The starting design was an 82-residue helical minibinder, modelled with its first and third helices against the nucleoside triphosphatase NudI from Veillonella.

Target sequence: MFIRQNTKVRKQRSLPPRTRRKPRMGMSVKCMIFCDGDVLLLQKKDREGLRPWEFPGGGLEFGEDLHDAALREVREETGLTVELLDVAGLWSYKRTKLQFLTGVIFIAKATNRNVILSDEHTDFAWVKPVDFHKYRLQESLRQALERIQMSNERGQELRQYFVETFK

Starting binder sequence: MDIPMSKEELKKFNEKIYNIYQDFLEELKNGDLDDEELEEIVEELKEGAENVSDSRAKYNVKLMTLLMKLRYEEFKKSVEEN

Here is the predicted structure of the unmutated complex.
């Protein structure tokens, strides 16, 4: 027997200064992980017949260093230890009229291909980048890769800026 | 020179930067942000980075600044297309 649901949040008057909430950032980090020229893709669990492929990665926690977040997510999802080499691109994707996803795609290197999947993914594949078109990629990732791969002067300038900033 | 912050210090520094980013998102959502105001926020971030020696903290600020600029430009495009 269910179903009774309770509500109630309490906020009445605000006499003291408004304190800022500490939400999750709504930002993600992803890693394009290379091993011997192949890139790791993970397949998400089946949701109504859709099993899109993505790079390893996940959400940034509030206050978390971007590099630490990338390494943590990769280890959690694949068991791999990787070296972060560079930034492949930055992206911002309009998910709904009121919601954007924003994130960083790192370039990383793995020394082995021994993936141990978490419960979030059902399969993995080491894929040459020229073969990405053979995979149903998550829409936000596909758009990010199109931005990076196209001769988009603005996207190329941002990527160059990142390379210089790393130095 | 790179003088590493402790993990707790780095987290607190990053939280300040991320609060600035959250304020930016709120101003953007409310339509109250223009190029001059964005540049003021960018300068605040740059001053934050200049005030620490930890190279990871400085790098985080640079990434956040670029993400903020990217987000602003995508928002402007979205408004102009509508």
């Amino acid at each position: 027997m269910f179903i009774r649901q309770n509500t109630k949040v309490r906020k009445q008057r605000s006499l003291p200064p408004r304190t800022r909430r500490k939400p999750r950032m709504g930002m993600s980090v992803k890693c394009m992980i290379f091993c011997d020229g192949d890139v790791l893709l993970l397949q998400k669990k089946d949701r109504e017949g859709l099993r899109p492929w993505e790079f390893p990665g996940g959400g940034l926690e509030f206050g978390e260093d971007l590099h630490d977040a990338a390494l943590r997510e990769v280890r959690e999802e694949t068991g791999l230890t990787v070296e972060l080499l560079d930034v492949a691109g930055l992206w911002s994707y309009k998910r709904t009229k009121l919601q954007f996803l924003t994130g960083v795609i790192f370039i990383a290197k793995a020394t082995n291909r021994n993936v141990i999947l978490s419960d979030e993914h059902t399969d993995f594949a080491w894929v040459k980048p020229v073969d990405f078109h053979k995979y149903r990629l998550q829409e936000s990732l596909r758009q990010a890769l199109e931005r990076i791969q196209m001769s988009n002067e603005r996207g190329q300038e941002l990527r160059q800026y990142f390379v210089e900033t790393f130095k | 020179m790179d003088i590493p912050m402790s993990k707790e210090e780095l987290k607190k520094f990053n939280e300040k930067i991320y609060n600035i980013y959250q304020d930016f998102l709120e101003e953007l959502k409310n339509g109250d942000l223009d190029d001059e105001e964005l540049e003021e926020i960018v300068e605040e971030l740059k001053e934050g980075a200049e005030n620490v020696s930890d190279s990871r903290a400085k790098y985080n600020v640079k990434l956040m600044t670029l993400l903020m600029k990217l987000r602003y430009e995508e928002f402007k495009k979205s408004v102009e297309e509508n």

On binder helix 1, K11, N14, E15 and Y18 lay along the target loop around F62 and G63. On helix 3, R56 formed salt bridges with target D65 and D68, while L63, M64, L67 and L70 covered a largely hydrophobic surface that included target M27, L66, L90 and V104. All structures and outcomes here came from prediction, and none was measured. Each round began from the best design so far, the parent sequence.

Round 1 combined L10E in helix 1 with R56W in helix 3 and was computed to be unfavorable. Binder L10 had grazed target D65, and R56 had paired with D65 and D68. The variant could not be placed reliably, so its contacts were unknown. Removing a positive charge and adding a negative one beside these aspartates plausibly hurt, though neither replacement could be blamed alone. The starting design remained the parent sequence.

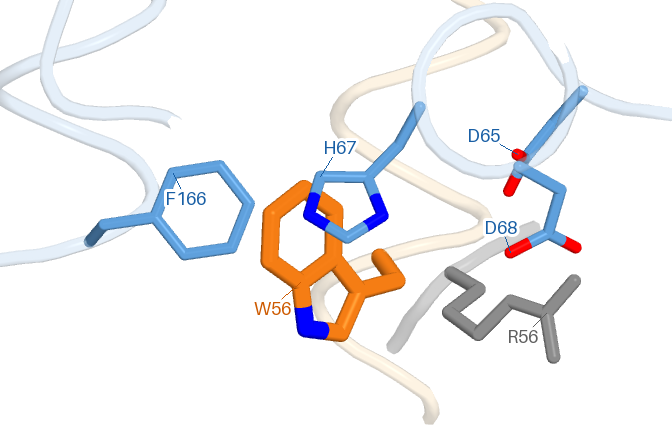
R56W with target D65, H67, D68 and F166, showing the old side chain in gray, the new one in orange and target residues in blue. In every panel, a dashed line is a polar contact in that particular model; a bond that most other predictions lack is treated as absent in the text.

In round 2, K29E in helix 1 was computed to be favorable. The lysine had made no persistent target contact, and the glutamate only brushed target L98. The pose shifted, however: binder D23 gained salt bridges with target R18 and R21, while binder Y59 left target H67. A more negative helix may have better suited this arginine-rich stretch of the target. K29E was carried forward.

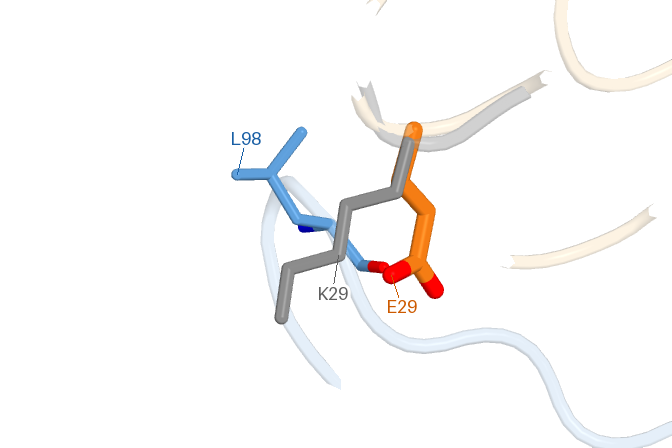
K29E near target L98, with the old binder laid onto the new pose.

Round 3 made the replacement L10R, which was computed to be strongly favorable. The leucine had no lasting contact in the parent sequence, and the arginine only just reached target D65. Elsewhere, binder N60 gained packing against D65 and a hydrogen bond to the backbone of target L66, and binder S78 bonded to the backbone of target K97. Positive charge near the acidic loop was a plausible cause, consistent with round 1, although so light a contact did not explain the size of the gain. L10R was kept.

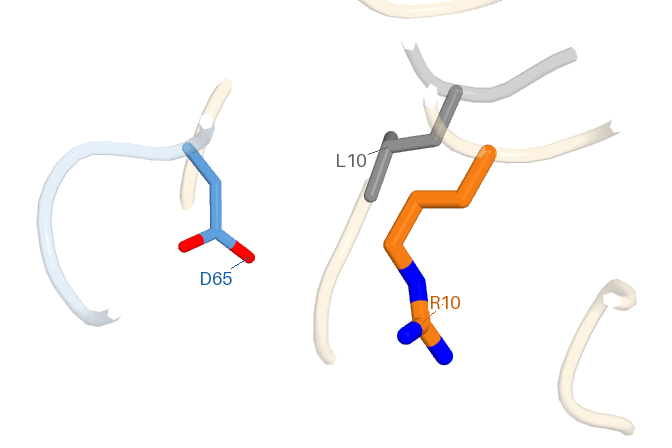
L10R beside target D65.

Round 4 paired L25A in helix 1 with R71Q in helix 3, and the result was computed to be favorable. Binder L25 had rested against target M25, whereas the smaller alanine met P23. Binder R71 had leaned on target F100; the glutamine packed against M25 and T102 and formed hydrogen bonds with T102 and the F100 backbone. A neutral amide can both donate and accept hydrogen bonds, which probably suited this strand, but the two replacements were not tested apart. Both entered the parent sequence.

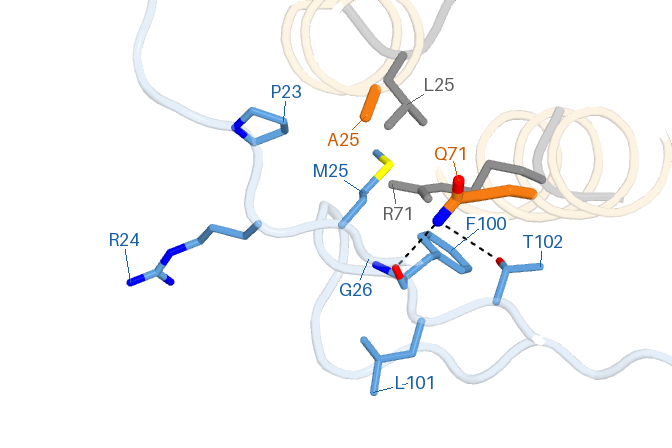
R71Q and L25A among target P23, R24, M25, G26, F100, L101 and T102.

E15N in helix 1 and M64Y in helix 3, made together in round 5, were computed to be unfavorable. Binder N15 kept the glutamate's contact with target F62 and added a hydrogen bond to the G63 backbone. Binder M64 had fitted among target M27, L60 and L66, and the tyrosine no longer touched L60. The rigid ring may have fitted less well than flexible methionine, or the lost charge at position 15 may have mattered. Despite new hydrogen bonds from binder N60 as well, the pair was dropped.

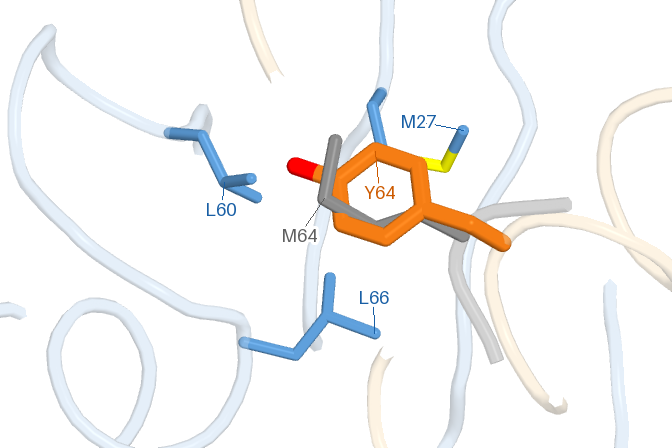
M64Y with target M27, L60 and L66.

Round 6 tested N14H in helix 1, computed to be neutral. Histidine lay against target G63, E64 and D65 as the asparagine had, but lacked its hydrogen bond to the G63 backbone. That bond appeared to be dispensable while the loop stayed covered. The parent sequence was unchanged.

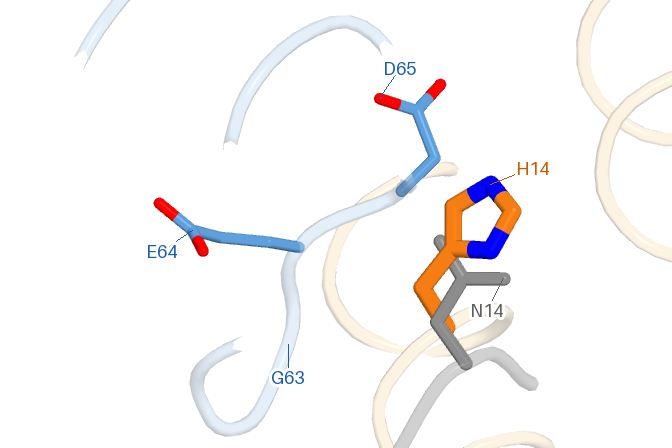
N14H against target G63, E64 and D65.

In round 7, N14Y left the computed result about the same. The tyrosine also covered target G63, E64 and D65 without the backbone hydrogen bond. Binder N60 gained hydrogen bonds to target D65 and H67, while binder Y18 and M64 lost touch with target L60, so gains and losses may have cancelled. N14 was retained.

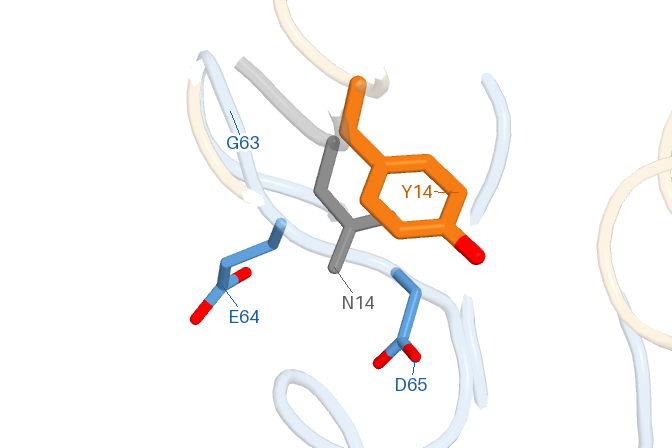
N14Y against target G63, E64 and D65.

Round 8 introduced N30T in helix 1 and Q71F in helix 3, a combination computed to be unfavorable. Neither residue at binder position 30 engaged the target consistently. F71 lay against target F100 and T102 but gave up the glutamine's hydrogen bonds and its contact with M25. The pose also shifted, and binder Y21 lost a hydrogen bond to the backbone of target G26. Losing the polar contacts at position 71 was the likelier cause, in line with round 4, though an effect of N30T could not be excluded. Neither was kept.

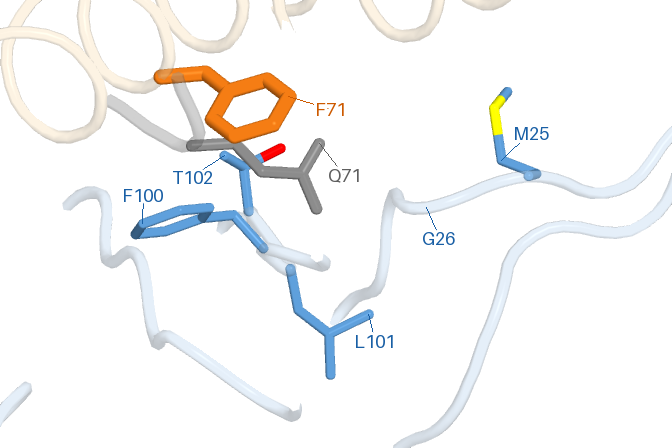
Q71F with target M25, G26, F100, L101 and T102.

The replacement in round 9, Y59W in helix 3, was computed to make little difference. The tyrosine had packed against Y161, F162, T165 and F166 on the target's C-terminal helix. Tryptophan lost T165 but extended to target V87, F106 and L158, while binder Y21 lost its bond to target G26. Wider hydrophobic coverage brought no net predicted benefit, and Y59 stayed.

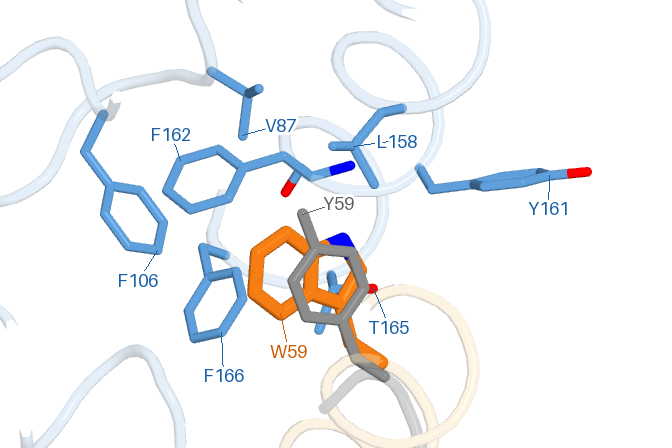
Y59W among target V87, F106, L158, Y161, F162, T165 and F166.

Round 10 made E40D in helix 2 and was computed to be neutral. The glutamate's salt bridge with target R10 gave way to aspartate salt bridges with target R4 and K8. This basic N-terminal segment seemed able to offer a partner to an acid of either length. The parent sequence kept E40.

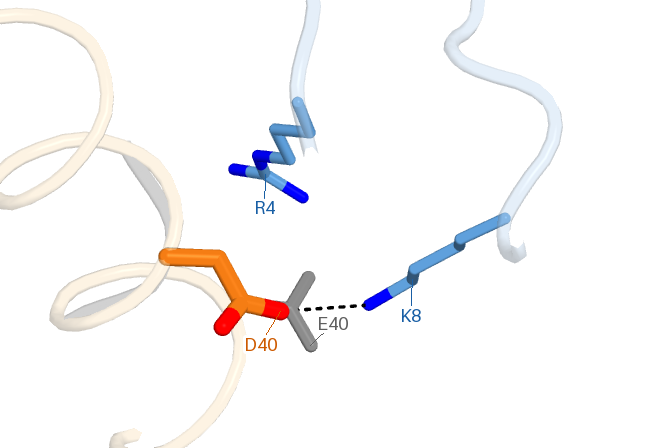
E40D with target R4 and K8, the old binder laid onto the new pose.

For round 11, S78N near the end of helix 3 gave essentially no computed change. Like serine, asparagine formed a hydrogen bond with target K94 and packed against K94 and F100. Either small polar side chain apparently served, and S78 was left in place.

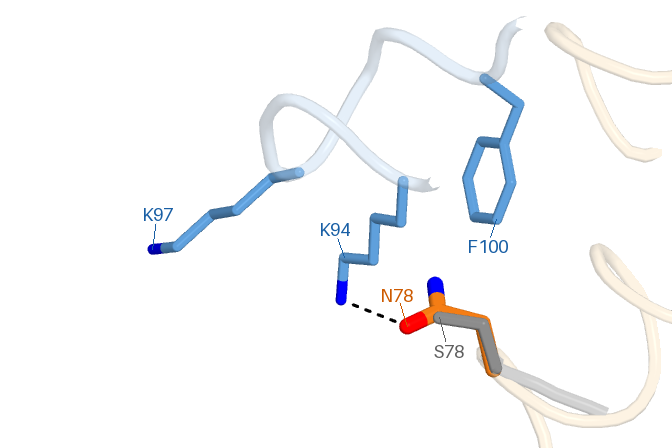
S78N beside target K94, K97 and F100.

Round 12 tested Y59M, which was computed to be about level with the parent sequence. Methionine held no stable target contact where the tyrosine had met target Y161, F162, T165 and F166. Together with round 9, this suggested that binder position 59 contributed less than its extensive packing implied. The replacement was not adopted.

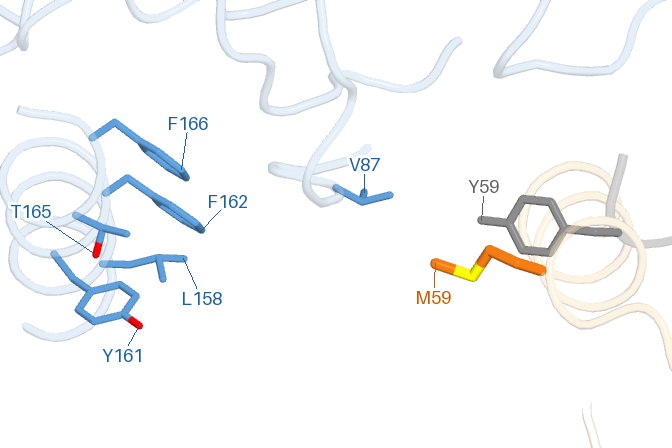
Y59M with target V87, L158, Y161, F162, T165 and F166.

In round 13, the helix 3 replacements L63F and L66F were computed to be strongly unfavorable. Binder L63 had nestled among target L66, V104, F106 and L158, and the phenylalanine lost F106. At binder position 66, the ring kept target L158 and added L90 and R154. Farther along, binder L70 came away from target W91 and S92, and binder F75 from target F100. One or both bulky rings may have kept the helix from seating closely on the target's strands. Both leucines were retained.

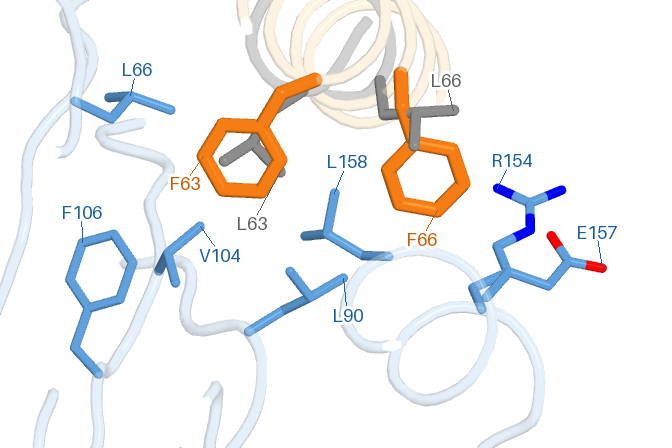
Binder L63F and L66F among target L66, L90, V104, F106, R154, E157 and L158.

Round 14 made E15L in helix 1, computed to be highly unfavorable. Leucine preserved the glutamate's contact with target F62 and added G63, but binder Y18 lost target L60 and binder Y21 lost its hydrogen bond to the backbone of target G26. The local contacts did not explain so large a drop. The carboxylate may have helped through overall charge or by supporting the position of the helix, which would also fit round 5. E15 stayed.

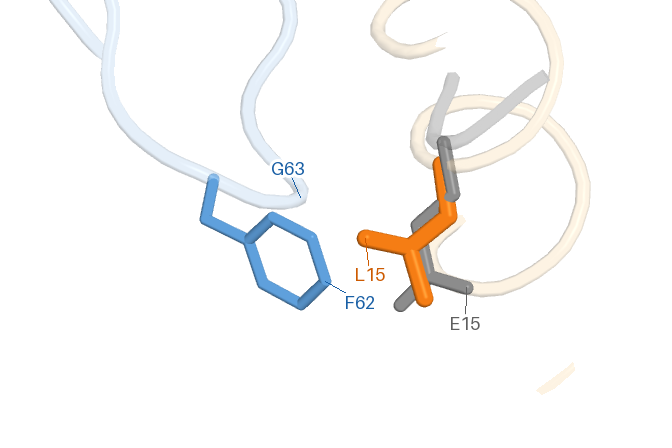
E15L beside target F62 and G63.

Round 15 combined E15Y with N82S at the binder's C terminus and was computed to be unfavorable. Tyrosine touched target F62 as the glutamate had, while serine lost the asparagine's contact with target K97. Binder M64 also lost target L60. Either replacement could have contributed, although the result again fitted a preference for glutamate at position 15. Neither was carried forward.

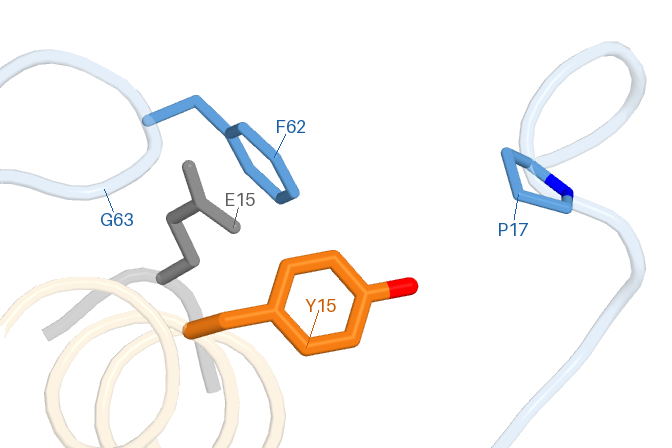
E15Y with target P17, F62 and G63.

The best design overall came from round 4 and carried L10R, L25A, K29E and R71Q. It was computed to be far more favorable than the start, and its interface was predicted with confidence.

Final binder sequence: MDIPMSKEERKKFNEKIYNIYQDFAEELENGDLDDEELEEIVEELKEGAENVSDSRAKYNVKLMTLLMKLQYEEFKKSVEEN

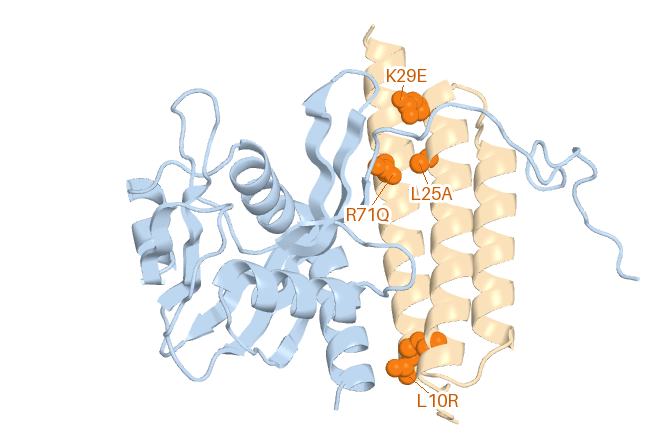
The whole final complex, with the target in pale blue, the binder in pale orange and the side chains that differ from the start as orange spheres.

For this target, the predictions favored a third helix with an aliphatic face. Binder L63, M64, L66, L67 and L70 covered the hydrophobic surface around target M27, L90, V104 and L158, and variants with aromatic rings at position 64, or at 63 and 66 together, fared worse. Beside that face they favored glutamine at position 71, hydrogen-bonded to target T102 and the F100 backbone, along with alanine at 25. All of these preferences rested on paired replacements. On helix 1, Y18 packed against target L60, E61 and F62, and Y21 against G26 and M27, though neither tyrosine was varied.

The predictions also favored charges matched to the nearby target surface: arginine at binder positions 10 and, less certainly, 56 near target D65 and D68, and glutamate at 29, which ended up against P23 and the R24 backbone in the target's basic segment. Binder E15 was best left alone, since every variant lacking it fared worse. Positions 14, 40, 59 and 78 tolerated the replacements tried without improving. The changes to avoid, by these predictions, were crowding the aliphatic face, trading the amide at 71 for a hydrophobic ring, removing the acid at 15 and making the binder more negative beside the target's aspartates.